Interviewer: Let's open with the target, a DUF7344 domain-containing protein from *Haladaptatus halobius*, and an antibody Fv made to bind it.
Target sequence: MDDKHLEPNDISIDTLITVLSNEHRRIILAYLLQENDPALLEELIDCIVREFQPDGEVRQNELRTFTALKLQHVHLPLMDDVGIIEYDTGLKTVEGMDAIELAKPYLEFVRQNNSK
Starting design, VH and VL: VH: QVQLQESGPGLVKPSETLSLTCTVSGGSVSEVFHRWGWIRQPPGKGLEWIGSINHRGKTYYNPSLKSRVTISVDTSKNQFSLKMNSMTAADTAVYYCARVNLNDDIFSGGGDDDYFDYWGQGTLVTVSS VL: QSALTQPPSVSGAPGQRVAISCTGSSANDLSINLVHWYQQLPRTAPKLLIYGNSNRASGVPDRFSGSQSGTSASLVITGLQPEDEADYFCQSYKDGATQEVFGTGTKVTVL

Structure prediction before any mutation:
């Protein structure tokens, strides 16, 4: 018997890999895990833009606008649908769910090996 | 490969409730990386997003329609549905169901964007007294 | 109610190039920084053509291309063919909301 029943809050390894395959989603999860949970949407945007901030105000504004759209319509919806976070679109808040702990070992591995 | 099919009445009287169902084949309404949406198109006009629902039953509505729209999912029948109350002549349109792709996994080849990748053929709903 | 603005129609002869613009509105909080395009052949449902500003959906010929700059996005069809005669819609989002927004649509006529 190798049949495994997944509980409603369980995340399969394939789903977790998909979540972790995007750098912005990894930044979001790491931010929440660093005792920044819950977080405001604006905090998450700032965190990502700081990591990828280009020279010049025009590029910074375009980057921030693009990042905000991606978070609101792609990344946060995907992670909320998976159940690793809770995204409240009305309050613009993001809360880590219990399953966020599944990401921790992988995020630590990336940090320790991020000399590339 | 994934196919969506709308079903429901083509004629609705003013003030009545529209009820449409979308049947999914070749895929599942329980898929984690997809949402299921409703879009309408008045004759000769553009497309208007009505709302979407995810596999857990969480709903997302166009604010202008939210007060009279309900979207639901029935996983046992692999279907999702639209109810719209208080129909008027302005609601005459072709109604489409569509799949929203959220998956940007490198293995799936999808983009890192929320877009409507599969559509039903559409069903014309006329509101007439 | 709010819609992205597109020209009502454009036309070209077979083999020519046509371009369709899609513009946002700061007054209505309509961003054009992330745009998708759909083709709607006569009496059919829309079909995804371009996503993420410039990526072609599976099976879309390379004569279709998308780009975005400033407050405008563009769909370009080169080598125009009779089967390209259709309505084309852009799609983006309202800033600060979870609202998906479509363009007003452009009819492409092949002369």
């Amino acid at each position: 018997m190798d049949d495994k029943h997944l509980e409603p809050n369980d995340i399969s390894i394939d789903t977790l890999i998909t979540v972790l395959s995007n750098e912005h989603r990894r930044i979001i999860l790491a931010y929440l895990l660093q005792e920044n949970d819950p977080a405001l949407l604006e905090e998450l945007i700032d965190c990502i833009v700081r990591e990828f901030q280009p020279d010049g105000e025009v590029r910074q504004n375009e980057l921030r606008t693009f990042t905000a759209l991606k978070l609101q319509h792609v990344h946060l919806p995907l992670m909320d649908d998976v159940g690793i976070i809770e995204y409240d679109t009305g309050l613009k808040t993001v809360e880590g769910m219990d399953a966020i702990e599944l990401a921790k070992p992988y995020l630590e591995f990336v940090r320790q090996n991020n000399s590339k | 490969q994934v196919q969506l099919q709308e079903s429901g009445p083509g004629l609705v009287k003013p003030s009545e409730t529209l009820s449409l169902t979308c049947t999914v084949s070749g895929g599942s309404v329980s898929e984690v990386f997809h949402r299921w949406g409703w879009i309408r198109q008045p004759p000769g006009k553009g497309l208007e997003w009505i709302g979407s629902i995810n596999h857990r039953g969480k709903t997302y509505y166009n604010p202008s329609l939210k007060s009279r729209v309900t979207i639901s999912v029935d996983t046992s029948k692999n279907q999702f549905s639209l109810k719209m109350n208080s129909m008027t002549a302005a609601d005459t349109a072709v109604y489409y169901c569509a799949r929203v792709n959220l998956n940007d996994d490198i293995f799936s080849g999808g983009g890192d964007d929320d877009y409507f990748d599969y559509w039903g053929q559409g069903t014309l709903v006329t509101v007439s007294s | 109610q709010s819609a992205l603005t597109q020209p009502p129609s454009v036309s070209g002869a077979p083999g020519q190039r046509v371009a369709i613009s899609c513009t946002g509105s700061s007054a209505n909080d309509l961003s054009i920084n992330l745009v998708h395009w759909y083709q709607q052949l006569p009496r059919t449902a829309p079909k995804l053509l371009i996503y993420g500003n410039s990526n072609r959906a599976s099976g879309v010929p390379d004569r279709f291309s998308g780009s975005q700059s400033g407050t405008s996005a563009s769909l370009v069809i080169t080598g125009l063919q009779p089967e390209d005669e259709a309505d084309y819609f852009c799609q983006s989002y309202k800033d600060g909301a979870t609202q998906e927004v479509f363009g007003t649509g452009t009819k492409v006529t092949v002369l």
How does the starting design sit?

Designer: Mostly on target helices, with VH reaching the D80-D81-V82 stretch and the strand beyond it. In CDR-H1, VH F33 nestles among target T15, T18, L78 and V82, while VH R35 pairs with D81. In CDR-H2, VH R56 and K58 both form salt bridges with D80. In CDR-H3, VH L102 covers P77 and L78, and acidic residues face R25 and K70. VL adds L34 against L69 and K70, and Y93 against H73. Numbering runs sequentially along each chain. Every structure and every binding outcome we discuss is computed, not measured.

Interviewer: Step 1 combines VH F33Y/VH F107Y/VL L34R. Does that improve binding, or is it a liability?

Designer: It's a liability, and a large one by prediction, so the reference stays. F33 and VL L34 both make greasy contacts, while F107, in CDR-H3, only grazes target I17. The model can't place the variant reliably, so its new contacts can't be read. Putting a charged arginine where VL L34 meets L69 may hurt, but three mutations arrive together and none can be blamed alone.

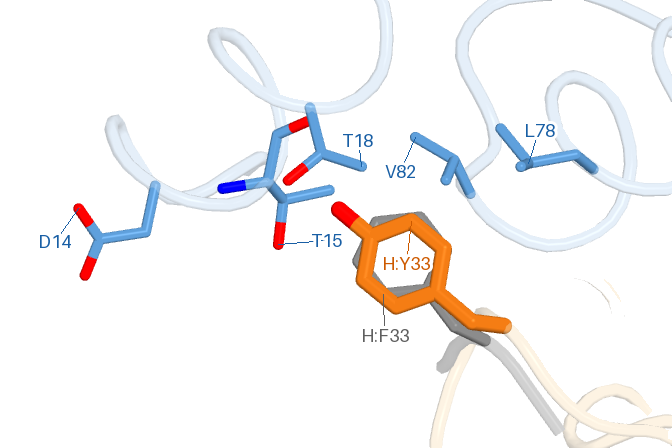
Close-up of VH F33Y, with the old side chain gray, the new one orange and target residues D14, T15, T18, L78 and V82 blue. Dashes in these pictures mark polar contacts in a single prediction; the text counts only contacts that most of the models share.

Interviewer: Step 2 is VH D105E, in CDR-H3. Is it likely to strengthen binding?

Designer: No, probably neutral, and the reference stays. Neither D105 nor E105 holds a steady contact with the target, and the mutation keeps the negative charge, which likely explains the small effect. Elsewhere the model trades contacts: VH Y60 gains a hydrogen bond to D81, while VH R56 loses its salt bridge with D80.

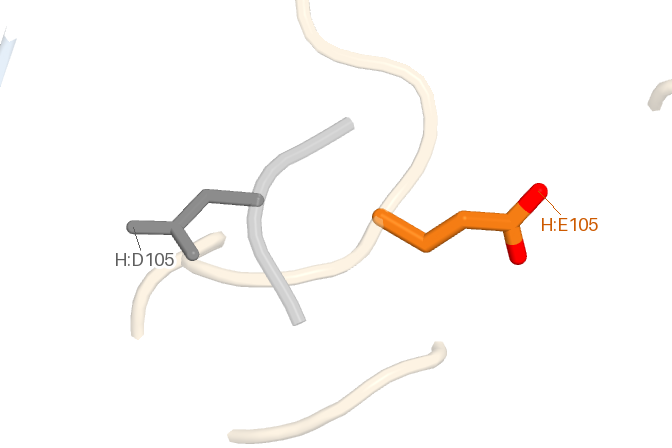
Close-up of VH D105E, where no target residue is close enough to be drawn.

Interviewer: Step 3 takes VH F33Y by itself. Predict the consequence for target engagement.

Designer: Probably much weaker engagement, so the reference is unchanged. F33 sits against T15, T18, L78 and V82; with Y33 the model finds no dependable placement. Tyrosine keeps the ring but adds a polar hydroxyl, which this snug, largely greasy site may not accommodate. This mutation alone is enough to produce a large predicted loss, though step 1 still doesn't tell us what F107Y or VL L34R does.

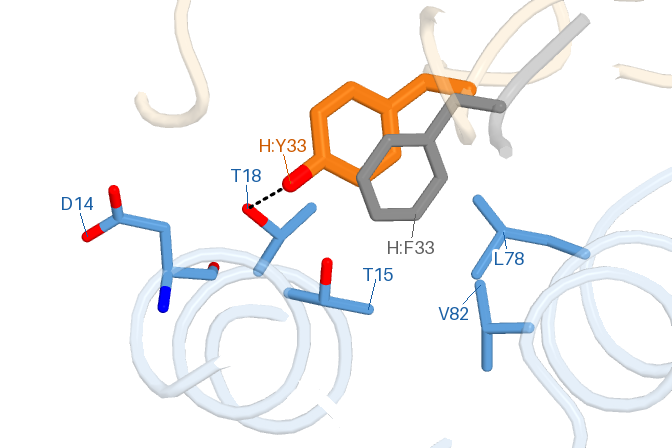
Close-up of VH F33Y, with target residues D14, T15, T18, L78 and V82.

Interviewer: Step 4 joins VH Y60K/VL Y93T/VL Q99H. True or false: it would boost the binder's affinity for the target.

Designer: False; predicted affinity goes down, by a large margin, and the reference stays. In the reference, VL Y93 in CDR-L3 rests on target H73. VH Y60, in CDR-H2, lightly meets D80 and D81, and VL Q99 lightly meets H73. The variant has no reliable pose. Threonine does remove Y93's aromatic ring, a plausible cost, but the combination can't separate the three effects.

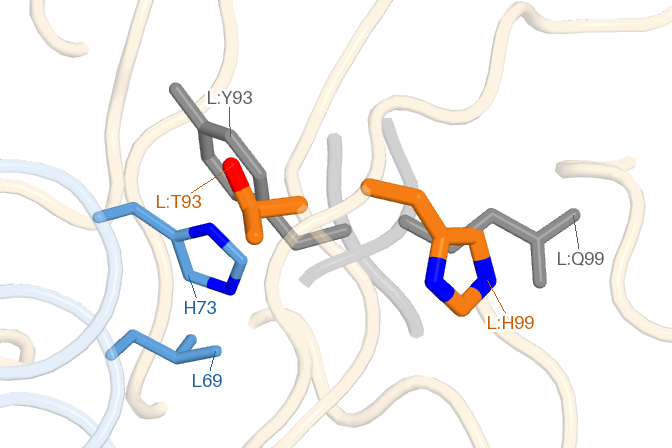
Close-up of VL Y93T/VL Q99H, with target residues L69 and H73.

Interviewer: Step 5 is VH D113E, in CDR-H3. How does that variant bind compared with the reference?

Designer: Just as the reference does, according to the prediction, so nothing is carried forward. D113 forms a salt bridge with target K70, and E113 keeps it. Retaining the acid probably accounts for the level result. The model also drops some VH contacts elsewhere, including R56's salt bridge with D80, without a predicted penalty.

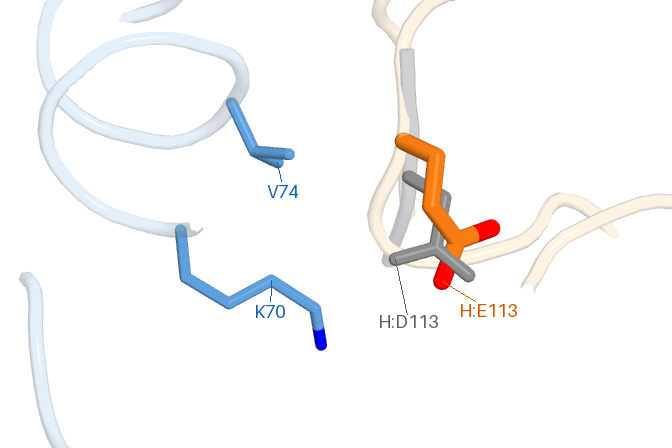
Close-up of VH D113E, with target residues K70 and V74.

Interviewer: Step 6 is VL G96T, in CDR-L3. Would it outcompete the reference for the target?

Designer: Plausibly not; they look evenly matched in the model, and the reference stays. G96 lies at the edge of the interface, lightly touching Q72 and K92. T96 keeps only the slight contact with K92. The added side chain finds no substantial new partner, which fits a neutral outcome.

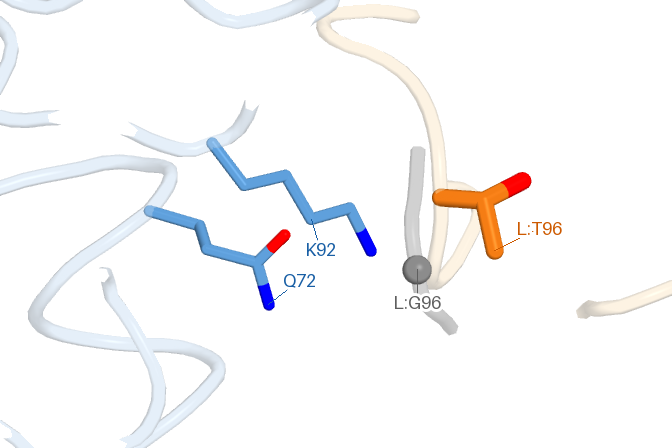
Close-up of VL G96T, with target residues Q72 and K92.

Interviewer: Step 7 is VH D112E, also in CDR-H3. Does it improve binding, or is it a liability?

Designer: Neither; it's predicted to be neutral, and the reference stays. That is surprising, because D112 hydrogen-bonds to target N22 and forms salt bridges with R25 and K70, whereas E112 holds no steady contact. The charge is the same but the side chain is longer. The contacts don't explain why losing those links costs nothing.

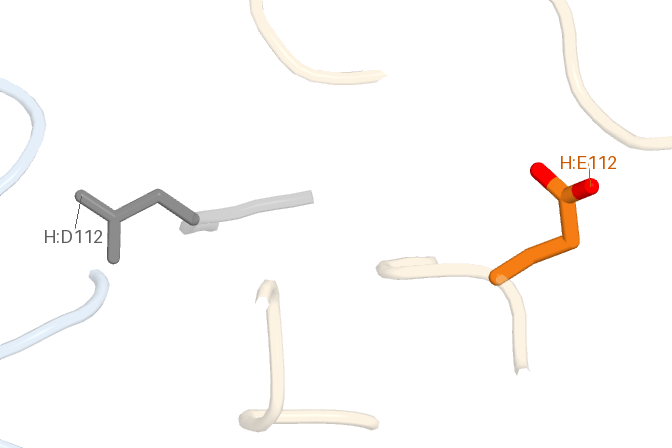
Close-up of VH D112E, where no target residue is close enough to be drawn.

Interviewer: Step 8 is VL L34I, in CDR-L1. Is it likely to strengthen binding?

Designer: No, probably neutral, so the reference remains. L34 touches L69 and K70; I34 keeps K70 but not L69, while neighboring VL N33 picks up L69. Leucine and isoleucine are similarly sized and equally greasy, which likely makes the swap tolerable. Contacts also shift in CDR-H3, where L102 loses P77 and L78.

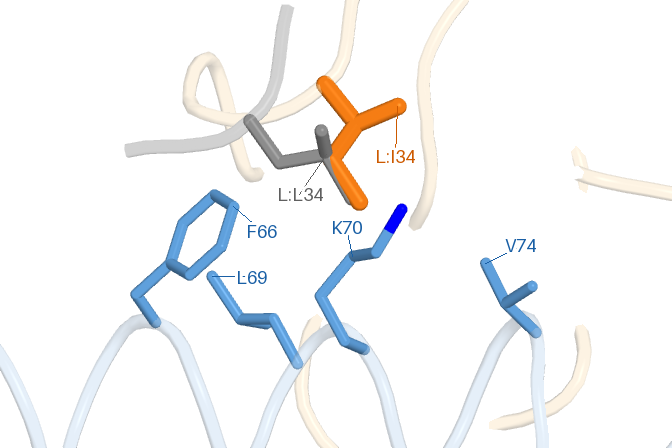
Close-up of VL L34I, with target residues F66, L69, K70 and V74.

Interviewer: Step 9 combines VH L102V/VH D113N/VL Y93R. Predict the consequence for target engagement.

Designer: Probably much weaker engagement, and the reference stays. L102 covers P77, L78 and D81, D113 pairs with K70, and VL Y93 meets H73. None of the replacements has a trustworthy placement. Valine is smaller than leucine, and arginine swaps an aromatic ring for a charge, so either could contribute. The combination doesn't say which mutation matters.

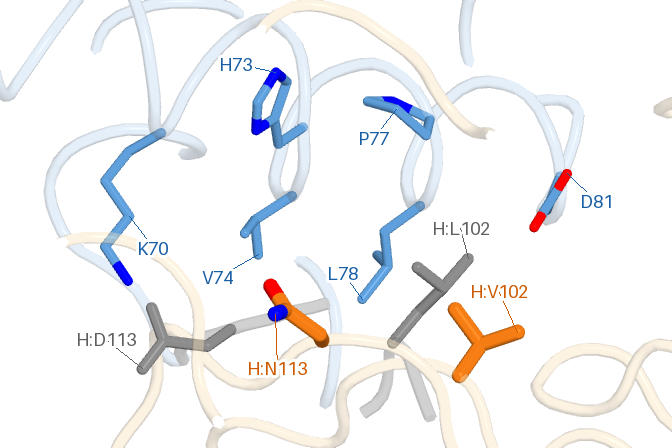
Close-up of VH L102V/VH D113N, with target residues K70, H73, V74, P77, L78 and D81.

Interviewer: Step 10 brings VH Y60R/VH D112N/VL G96D. True or false: it would boost the binder's affinity for the target.

Designer: False; predicted affinity goes down, plainly, and the reference stays. Y60 and VL G96 make only light contacts, while D112 is the one with hydrogen-bonding and charged partners: N22, R25 and K70. Asparagine removes the negative charge, which may hurt. But the model can't place the variant confidently, and the mutations aren't separated.

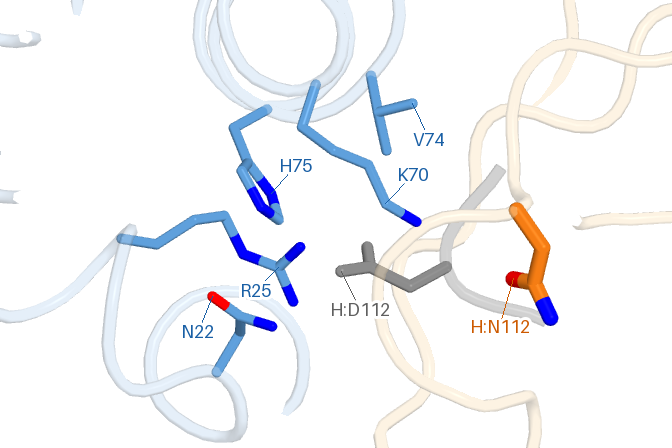
Close-up of VH D112N, with target residues N22, R25, K70, V74 and H75.

Interviewer: Step 11 is VL S31N, in CDR-L1. How does that variant bind compared with the reference?

Designer: Just as the reference does, by prediction, so the reference is kept. S31 makes slight contact with T65 and L69; N31 instead hydrogen-bonds to H73. Meanwhile VH L102 loses P77 and L78. The new polar link may simply be offset by those losses.

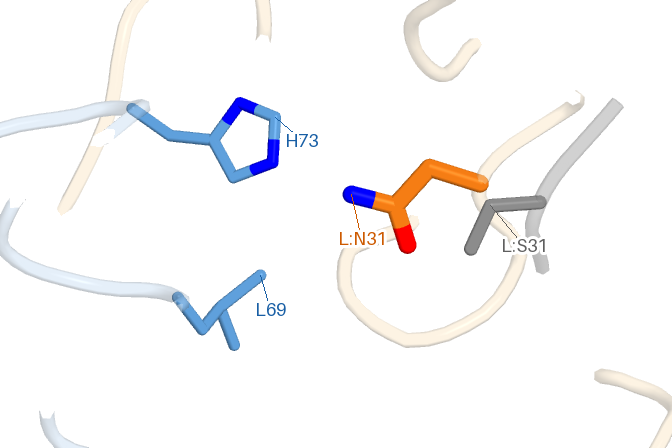
Close-up of VL S31N, with target residues L69 and H73.

Interviewer: Step 12 is VH R56F, in CDR-H2. Would it outcompete the reference for the target?

Designer: No, plausibly it would lose, and by a lot; the reference stays. R56 forms a salt bridge with target D80 and hydrogen-bonds to that residue's backbone. Phenylalanine can do neither with its side chain, and the model no longer settles on a pose. Loss of charge beside an acidic patch is a likely reason. It can't be the salt bridge alone, since the D105E and D113E models lose that without a penalty.

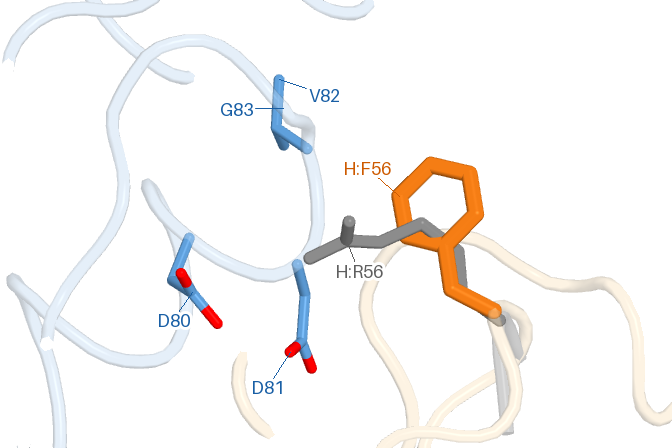
Close-up of VH R56F, with target residues D80, D81, V82 and G83.

Interviewer: Step 13 is VL T98V, in CDR-L3. Does it improve binding, or is it a liability?

Designer: Neither; it's neutral in the prediction, and the reference stays. T98 rests against target T89, and V98 does the same. The two side chains are close in size, so that contact probably doesn't depend on threonine's hydroxyl.

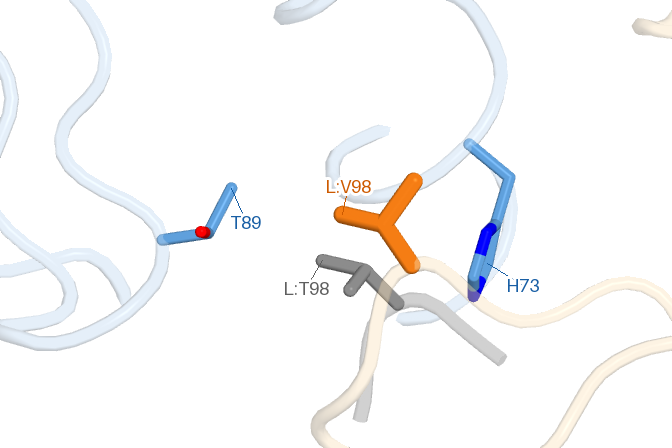
Close-up of VL T98V, with target residues H73 and T89.

Interviewer: Step 14 tries VH D113N alone. Is it likely to strengthen binding?

Designer: Yes, likely, so the D113N design becomes the reference. The contacts don't explain the gain: the salt bridge with K70 disappears, N113 only brushes V74, and L102 loses L78. One inference is that a negative charge isn't needed here, since D113E keeps it and gains nothing. This result also makes D113N an unlikely culprit in step 9.

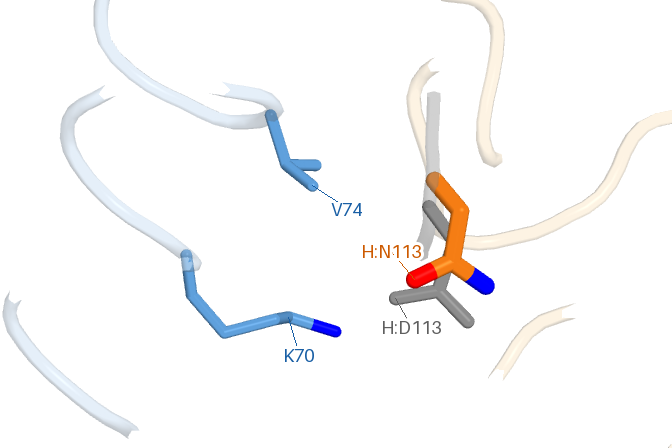
Close-up of VH D113N, with target residues K70 and V74.

Interviewer: Step 15 adds VH V32P/VH L102F/VH D114S to that reference. Predict the consequence for target engagement.

Designer: Probably stronger engagement, and all three mutations are carried forward. In CDR-H1, V32 touches V82, while P32 touches T15. In CDR-H3, L102 meets P77 and D81, and F102 covers L78 as well. D114 has slight contact with H73 and V74; S114 has nothing steady. The whole pose shifts too. Phenylalanine's larger greasy surface may help, but the credit can't be divided among the three.

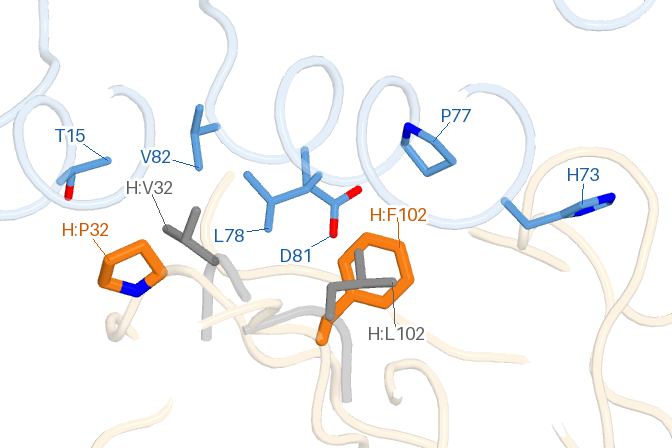
Close-up of VH L102F/VH V32P, with target residues T15, H73, P77, L78, D81 and V82.

Interviewer: Step 16 is VH R35L, in CDR-H1. True or false: it would boost the binder's affinity for the target.

Designer: True, predicted affinity goes up, and the mutation is carried forward. R35 forms a salt bridge with D81, yet L35 has no steady target contact. The pose shifts again: F33's backbone now hydrogen-bonds to D81, and R56 forms salt bridges with D80 and E86. Those new links may compensate for the lost one, though the contacts don't prove it.

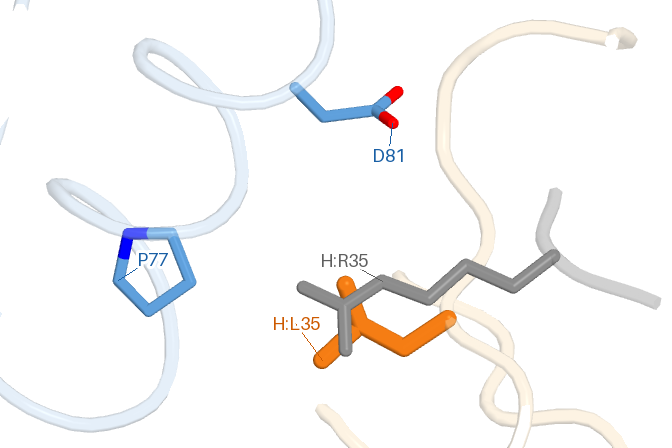
Close-up of VH R35L, with target residues P77 and D81.

Interviewer: That is the last step. Which design stands as the best?

Designer: The step 16 design, predicted to bind far better than the start. It carries V32P/R35L/L102F/D113N/D114S, all in VH; VL is unchanged.
Final design, VH and VL: VH: QVQLQESGPGLVKPSETLSLTCTVSGGSVSEPFHLWGWIRQPPGKGLEWIGSINHRGKTYYNPSLKSRVTISVDTSKNQFSLKMNSMTAADTAVYYCARVNFNDDIFSGGGDNSYFDYWGQGTLVTVSS VL: QSALTQPPSVSGAPGQRVAISCTGSSANDLSINLVHWYQQLPRTAPKLLIYGNSNRASGVPDRFSGSQSGTSASLVITGLQPEDEADYFCQSYKDGATQEVFGTGTKVTVL

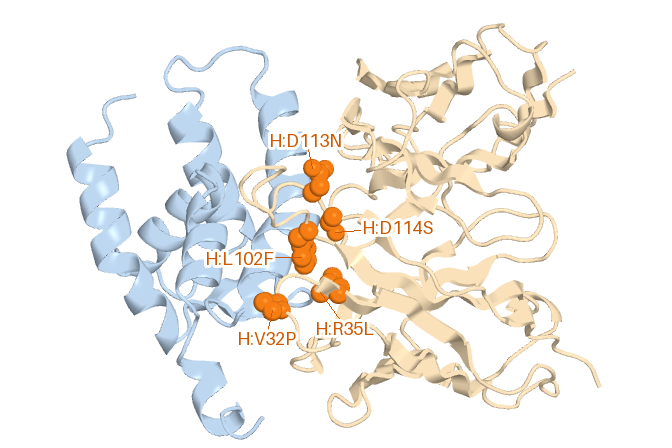
The whole final complex, with the target pale blue, the binder pale orange and the side chains that differ from the start shown as orange spheres.

Interviewer: So what does this target want from a binder?

Designer: The predictions favor a greasy center with positive charge beside it. At VH 33, keep phenylalanine against T15, T18, L78 and V82; tyrosine is strongly disfavored. At VH 102, a large greasy side chain suits P77 and L78. Phenylalanine looks promising there, but it is only tested alongside other mutations.

At VH 56, keep arginine for D80 and E86, and avoid phenylalanine. VH K58 also pairs with both acids in the final model, though no step tests it. At VH 35, leucine is favored over arginine, so a salt bridge isn't automatically worth keeping. VH 113 teaches something similar: asparagine beats aspartate, while glutamate merely matches it.

On VL, position 34 accepts leucine or isoleucine against the L69-K70 surface, and position 98 accepts threonine or valine beside T89. An aromatic at VL 93 suits L69 and H73. Replacing it with threonine or arginine appears only in combinations that fare badly, so caution there is sensible but unproven. The same doubt covers arginine at VL 34 and lysine or arginine at VH 60.